Mutating a nanobody against the cyanophage Pam3 plug protein gp18

The target was the gp18 domain-containing baseplate plug protein of cyanophage Pam3, possibly a single domain of it. Its site combined a surface of strands, their neighboring loops and the C-terminal tail. The binder was a 117-residue nanobody, numbered sequentially along its chain. All structures and binding changes here were computed, not measured.

Target sequence: MQTIPLQAIPNQRFSVEIAGVDWIFTLKVANQTMFCDIERDGEVLITGIRLVANTPIIPYCYLKQGINLVFLTENDALPWYEEFTKTQSLVYWSNEDGSSANKGGD

Starting nanobody: QVQLQESGGGLVQAGGSLRLSCKASGILLSRMLTTWYRQAPGKERELVALIFSAGEKDTVDSVKGRFTISRDNVQNTVYLEMNNLKPEDTAVYYCNARREGTGRDYWGQGTQVTVSS

In the starting model, the nanobody's CDR2 lay against target Pro56, Val70, Leu72 and Trp93. Its CDR3 reached target Thr3, Asn54, Leu72 and the stretch from Lys86 to Gln88, while its framework met the tail. Each variant was made from the best design so far and compared with it.

The first variant carried G101F in CDR3, where the glycine had only grazed target Leu72, Thr73, Glu74, Thr87 and Ser89. It scored far below the starting design, and no reliable complex could be modelled. Glycine fits tight spaces and permits unusual backbone angles, so a phenyl ring probably crowded the site or distorted the loop.

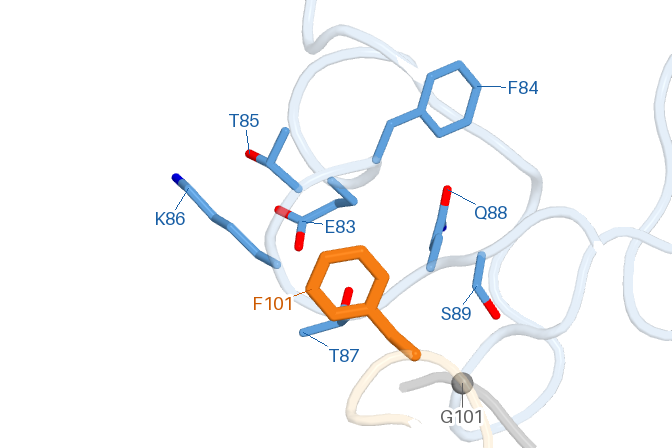
G101F laid onto the earlier pose near target Thr87, Gln88 and Ser89, with the old side chain gray, the new one orange and target residues blue. Here and below, any dashes link polar atoms that lie close in one sampled model; the text counts only contacts that most of the models share.

Next door, T102S changed a threonine that hydrogen-bonded to the backbone of target Lys86 and rested against Thr87 and Gln88. The predicted effect was neutral, and the starting design was retained. Serine kept the hydrogen bond but lost the packing, suggesting that the methyl group contributed little.

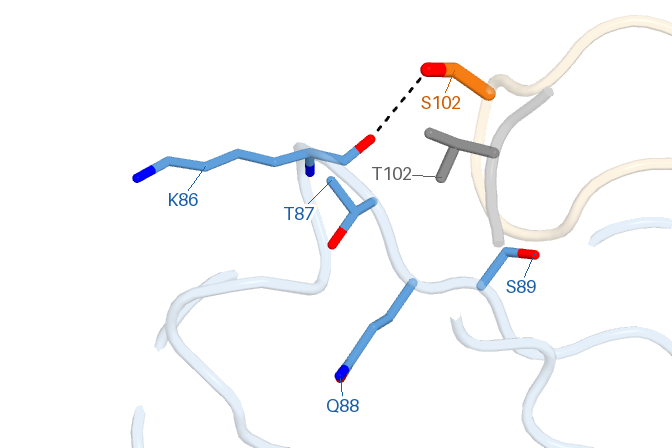
T102S beside target Lys86, Thr87, Gln88 and Ser89.

D58E, R98N and E100K came together. Binder Asp58 had hydrogen-bonded to target Trp93. Binder Arg98 and Glu100 had both touched target Leu72, bonding to Thr3 and Asn54 respectively, and Glu100 sat near the like charge of target Asp76. The variant underperformed badly in silico and yielded no dependable pose. Any relief of charge repulsion was apparently outweighed, but no single mutation could be blamed.

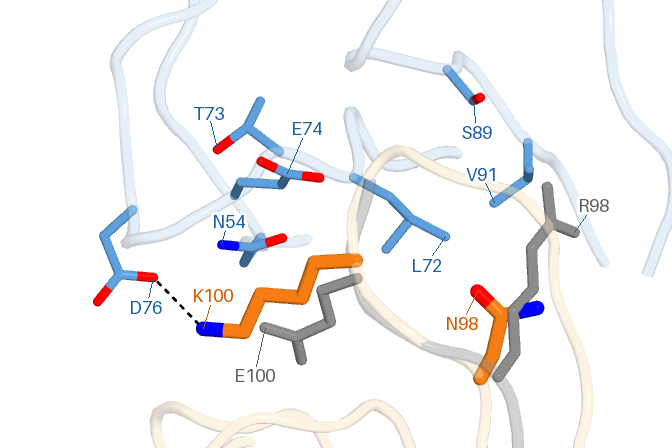
E100K and R98N near target Asn54, Leu72, Asp76 and Val91.

Another variant combined S53N, E56F and E100F. In the binder, Ser53 had no stable contact, Glu56 brushed target Thr55 and Pro56, and Glu100 lay against target Asn54 and Leu72. It scored above the starting design and became the best design so far.

Binder Asn53 still made no lasting contact, but Phe56 packed against target Pro56 and Trp93, and Phe100 against target Asn54 and Leu72. Binder Gly101 also gained backbone hydrogen bonds with target Leu72 and Ser89. Rings plausibly suited these largely nonpolar patches better than carboxylates, which are costly to strip of water, although the credit belonged to the set.

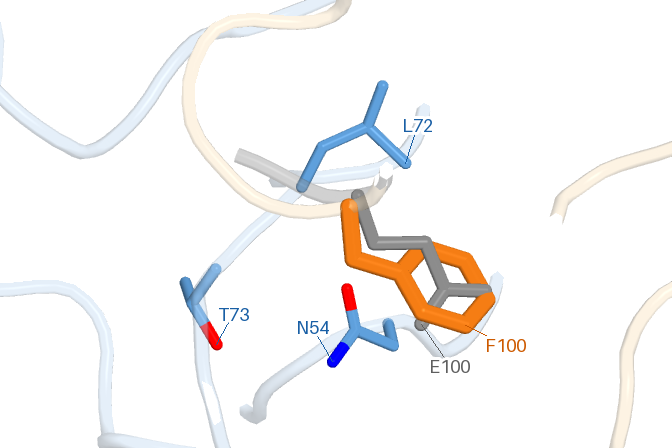
E100F beside target Asn54, Leu72 and Thr73.

T34I altered a CDR1 residue with no consistent contact with the target. Its predicted effect was positive, and it was carried forward. The isoleucine made no steady contact either, yet binder Phe56 gained packing on target Tyr60, and the backbone of binder Gly103 bonded to target Ser89. The benefit was presumably indirect, perhaps through packing within the nanobody.

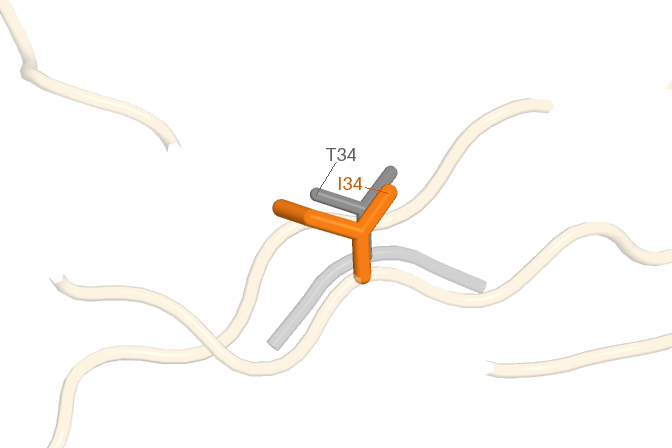
T34I, with no target residue close enough to be drawn.

R31E, F100I and G101I followed. Binder Arg31 had no regular partner, Phe100 covered target Asn54 and Leu72, and Gly101 paired with the backbone of target Leu72 and Ser89. The variant scored far below the best design so far, without a trustworthy pose. The loss of glycine was a likely suspect given G101F, though the other mutations could have contributed.

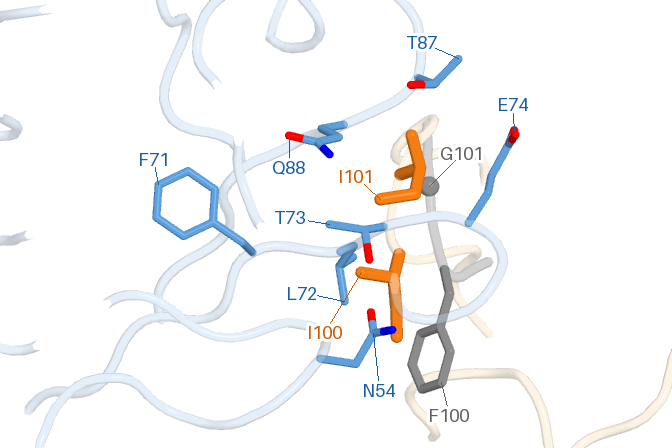
G101I and F100I laid onto the earlier pose near target Asn54, Leu72, Thr73 and Thr87.

In CDR2, F52H replaced a ring nestled among target Pro56, Val70 and Trp93. The predicted effect was strongly negative. The histidine instead touched target Asn54 and hydrogen-bonded to it. A smaller, more polar ring probably left the hydrophobic patch poorly covered, and the new bond did not compensate.

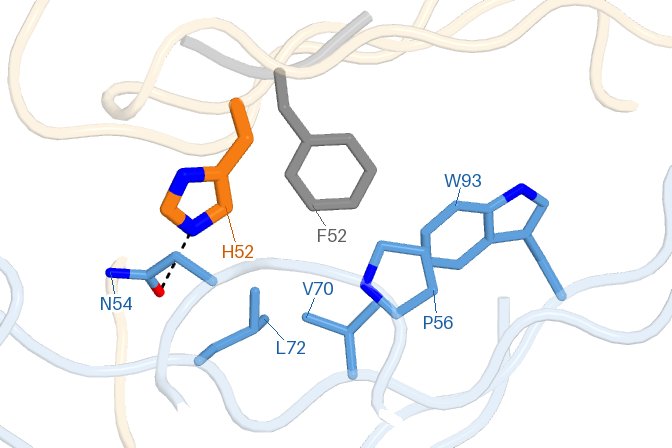
F52H among target Asn54, Pro56, Val70, Leu72 and Trp93.

R98N was then tried alone, shortening a side chain that stretched across target Met1, Leu72 and Val91. This variant underperformed by a wide margin in silico. Asparagine hardly reached Leu72, and binder Gly101 lost its backbone pairing with target Leu72 and Ser89. Arginine's long aliphatic stem seemed to supply packing that helped seat CDR3.

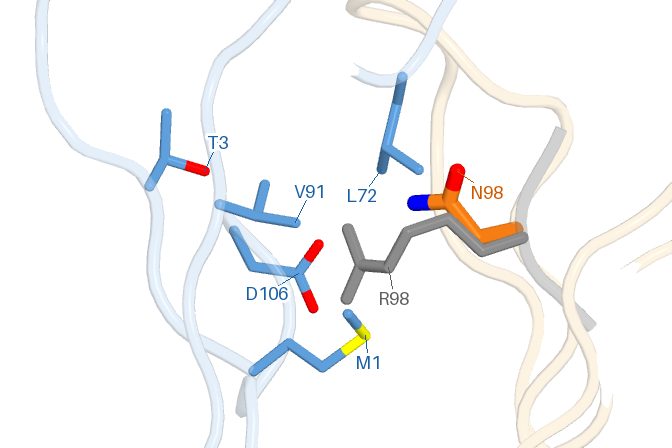
R98N near target Met1, Thr3, Leu72, Val91 and Asp106.

D58Y exchanged an aspartate that hydrogen-bonded to target Trp93 and Asn95. It scored far below the best design so far. Tyrosine packed against target Gly66 and Trp93 and still bonded to Asn95, but the hydrogen bond to Trp93 disappeared, as did the backbone bond between binder Asp61 and target Asn95. Extra surface was apparently a poor substitute for a compact, well-placed acceptor.

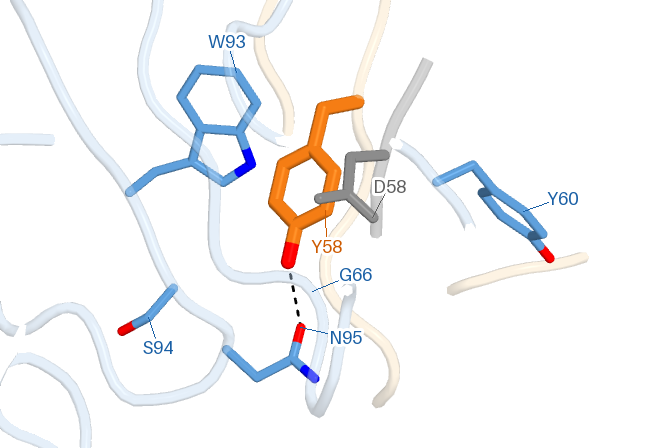
D58Y near target Tyr60, Gly66, Trp93 and Asn95.

D58E, R98K and F100H were applied as a set. The old side chains had bonded to target Trp93 and Asn95, spanned Met1, Leu72 and Val91, and covered Asn54 and Leu72, respectively. The predicted effect was negative.

Binder Lys98 preserved the arginine's packing, whereas Glu58 bonded to target Asn95 but no longer to Trp93. Binder His100 left target Asn54 for Thr73 and Glu74, keeping Leu72 and bonding to the Thr87 backbone. The changes at 58 and 100 looked the likelier causes, but neither was isolated.

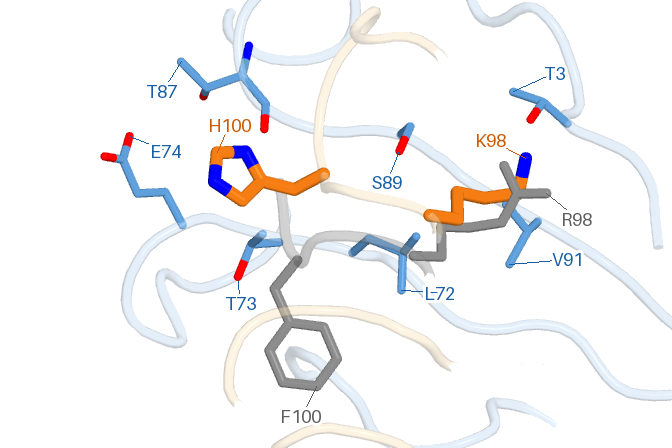
F100H and R98K near target Leu72, Thr73, Glu74, Thr87 and Val91.

With D58T, the aspartate bonded to target Trp93 and Asn95 gave way to a small neutral residue. The variant fell far below the best design so far in score. Threonine leaned on Trp93 but made neither hydrogen bond. Every modelled pose with a replacement at 58 had lost the bond to Trp93, suggesting that aspartate's precise reach mattered.

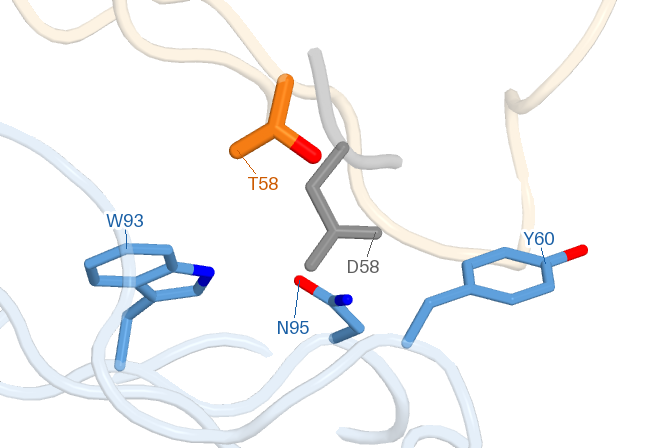
D58T beside target Tyr60, Trp93 and Asn95.

G101Y put a ring on the binder residue whose backbone paired with target Leu72 and Ser89. It underperformed severely in silico, and no convincing complex emerged. As with phenylalanine, there was probably no room for a large side chain where the two backbones met.

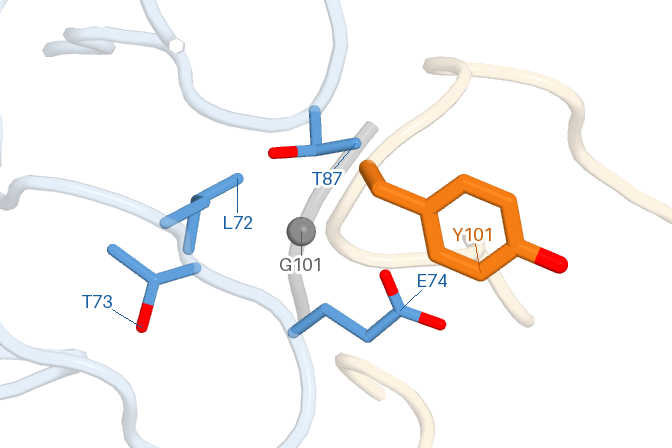
G101Y near target Leu72, Thr73, Glu74 and Thr87.

M32R, F56E and F100E changed a methionine without a steady partner, the ring on target Pro56 and Tyr60, and the ring on target Asn54 and Leu72. Together they scored below the best design so far.

Binder Arg32 found no stable contact, and Glu56 retained only target Pro56. Binder Glu100 bonded to the backbone of target Glu74 but lay near its negative charge, and Gly101 lost its backbone pairing. Restoring both glutamates largely undid the earlier gains in contact, which plausibly explained the decline.

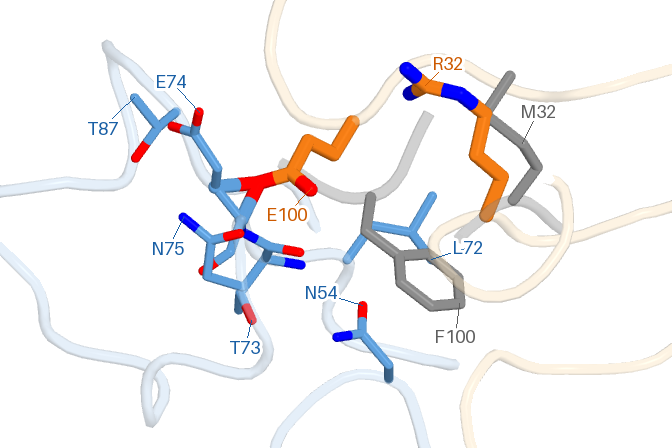
F100E and M32R near target Asn54, Leu72, Glu74 and Asn75.

L50Y enlarged a CDR2 leucine that rested on target Trp93. The predicted effect was sharply negative, and the model could not place the binder with confidence. Leucine likely filled a space too confined for a longer, rigid ring.

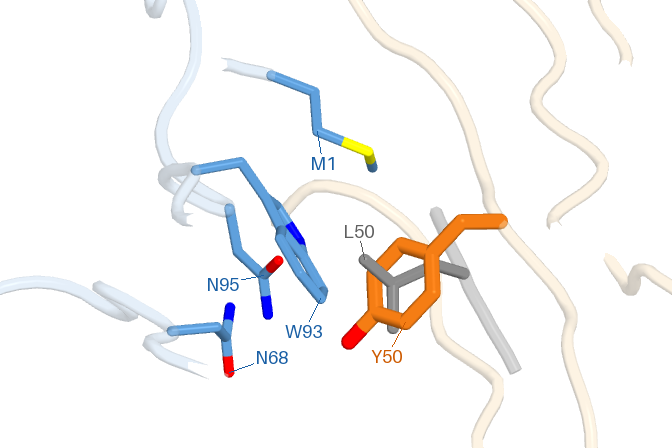
L50Y near target Met1, Asn68, Trp93 and Asn95.

R98Y substituted a ring for the arginine lying over target Met1, Leu72 and Val91. It scored far below the best design so far and gave no credible pose. Since lysine had kept these contacts and asparagine had not, the position seemed to need length and flexibility, and perhaps positive charge.

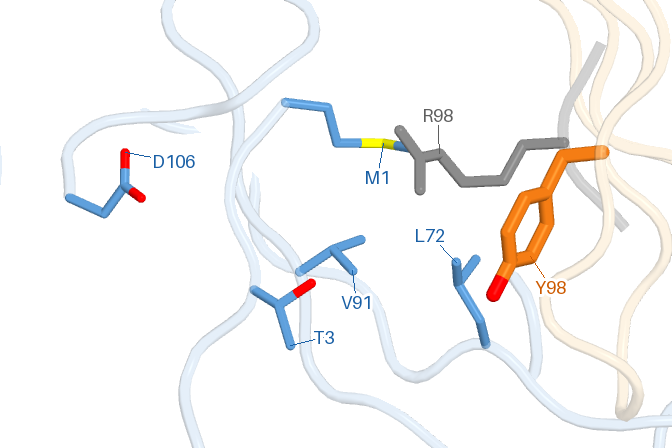
R98Y near target Met1, Thr3, Leu72, Val91 and Asp106.

L33I, F56Y and G103F were introduced together. Binder Leu33 had touched target Met1, Phe56 had touched Pro56 and Tyr60, and the Gly103 backbone had bonded to Ser89. The combination underperformed in silico.

Binder Ile33 added target Leu72, Tyr56 traded target Tyr60 for Trp93, and Phe103 met target Thr3 while losing the Ser89 bond. Binder Gly101 also lost its pairing with target Leu72. A disturbed CDR3 backbone was one possible cause, but the mutations could not be separated.

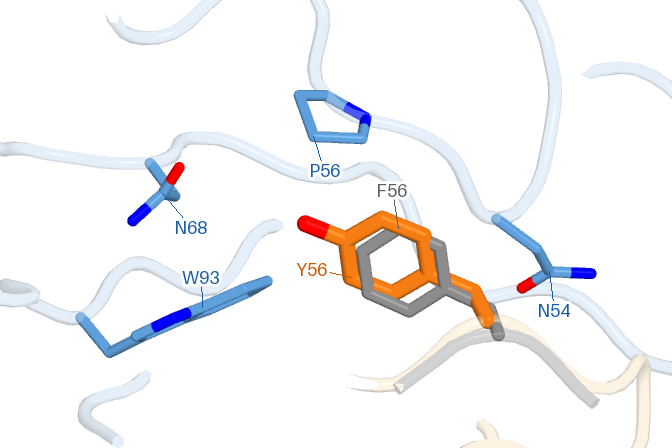
F56Y near target Asn54, Pro56, Asn68 and Trp93, with the old binder laid onto the new pose.

F56P removed the ring that lay against target Pro56 and Tyr60. Its predicted effect was negative. The proline kept only target Pro56, and binder Thr102 and Gly103 lost their backbone bonds to target Ser89. Reduced coverage may have been responsible, as may proline's constraint on CDR2.

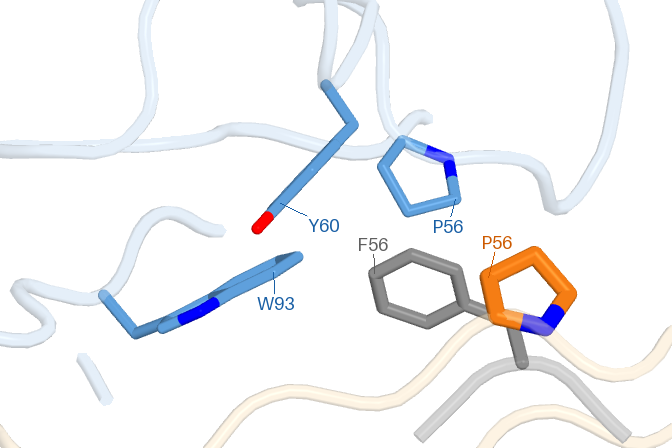
F56P near target Pro56, Tyr60 and Trp93.

F100E, on its own, replaced the ring covering target Asn54 and Leu72. The variant scored far below the best design so far. Glutamate left Asn54 and lay against target Leu72, Thr73 and Glu74, probably a poor setting for another acid. This supported a role for Phe100 in the earlier gain. The contacts did not explain why the loss exceeded that of the triple variant containing F100E.

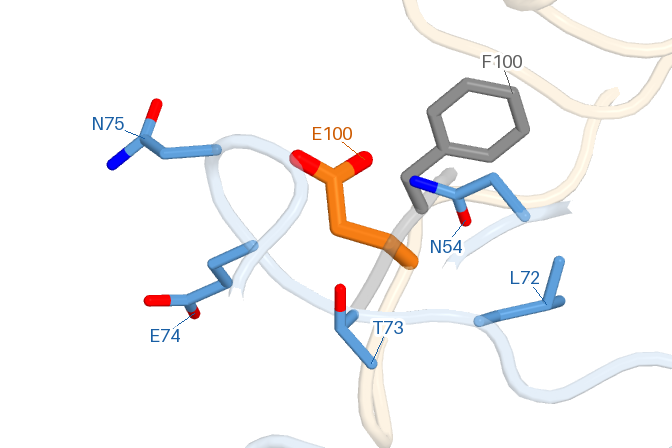
F100E near target Asn54, Leu72, Thr73, Glu74 and Asn75.

D105H changed a CDR3 aspartate that only skimmed target Asp106. It outperformed the best design so far in silico and was kept. Histidine made equally little contact, but the target's tail settled differently: binder Tyr37 and Glu44 packed on target Gly104 and Lys103, and binder Arg45 formed a backbone bond with Gly104. Removing a negative charge near the acidic terminus may have eased its approach.

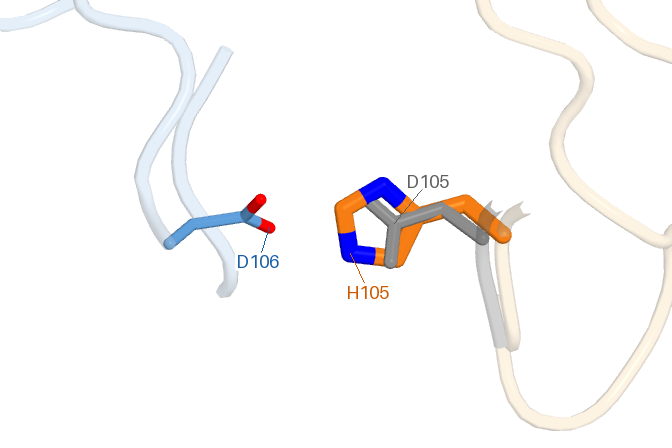
D105H beside target Asp106.

That variant was the best overall. It carried T34I, S53N, E56F, E100F and D105H, scored far above the start, and had a confidently predicted interface.

Final nanobody: QVQLQESGGGLVQAGGSLRLSCKASGILLSRMLITWYRQAPGKERELVALIFNAGFKDTVDSVKGRFTISRDNVQNTVYLEMNNLKPEDTAVYYCNARRFGTGRHYWGQGTQVTVSS

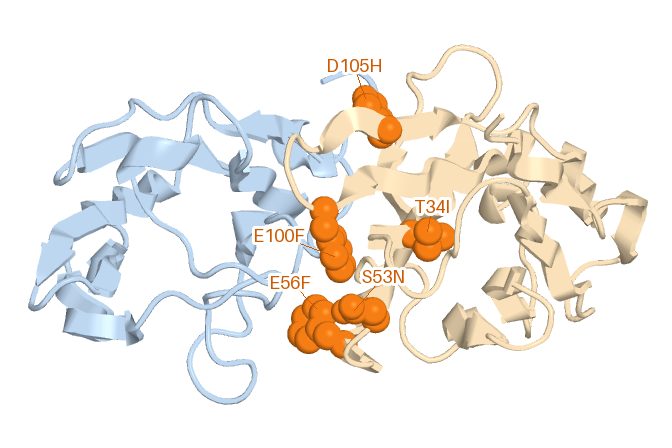
The final complex, with the target pale blue, the binder pale orange and side chains that differ from the start as orange spheres.

Overall, the predictions favored nonpolar cover for target Pro56, Val70 and Trp93, supplied by binder Leu50, Phe52 and Phe56, together with a short acceptor, binder Asp58, bonded to Trp93. Around target Leu72 they favored phenylalanine at binder position 100 and a long, flexible, basic side chain at 98, where arginine spanned target Met1, Leu72 and Val91 and finally formed a salt bridge with Asp106. Glycine at binder position 101 allowed backbone pairing with target Leu72 and Ser89. Ile34 and His105 appeared to help indirectly, while position 102 accepted serine or threonine.

The changes to avoid, by the same predictions, were bulky residues at binder position 101, tyrosine at 50 or 98, a short side chain at 98, a polar ring at 52, proline at 56, an acid at 100, and replacements at 58 that gave up the hydrogen bond to target Trp93.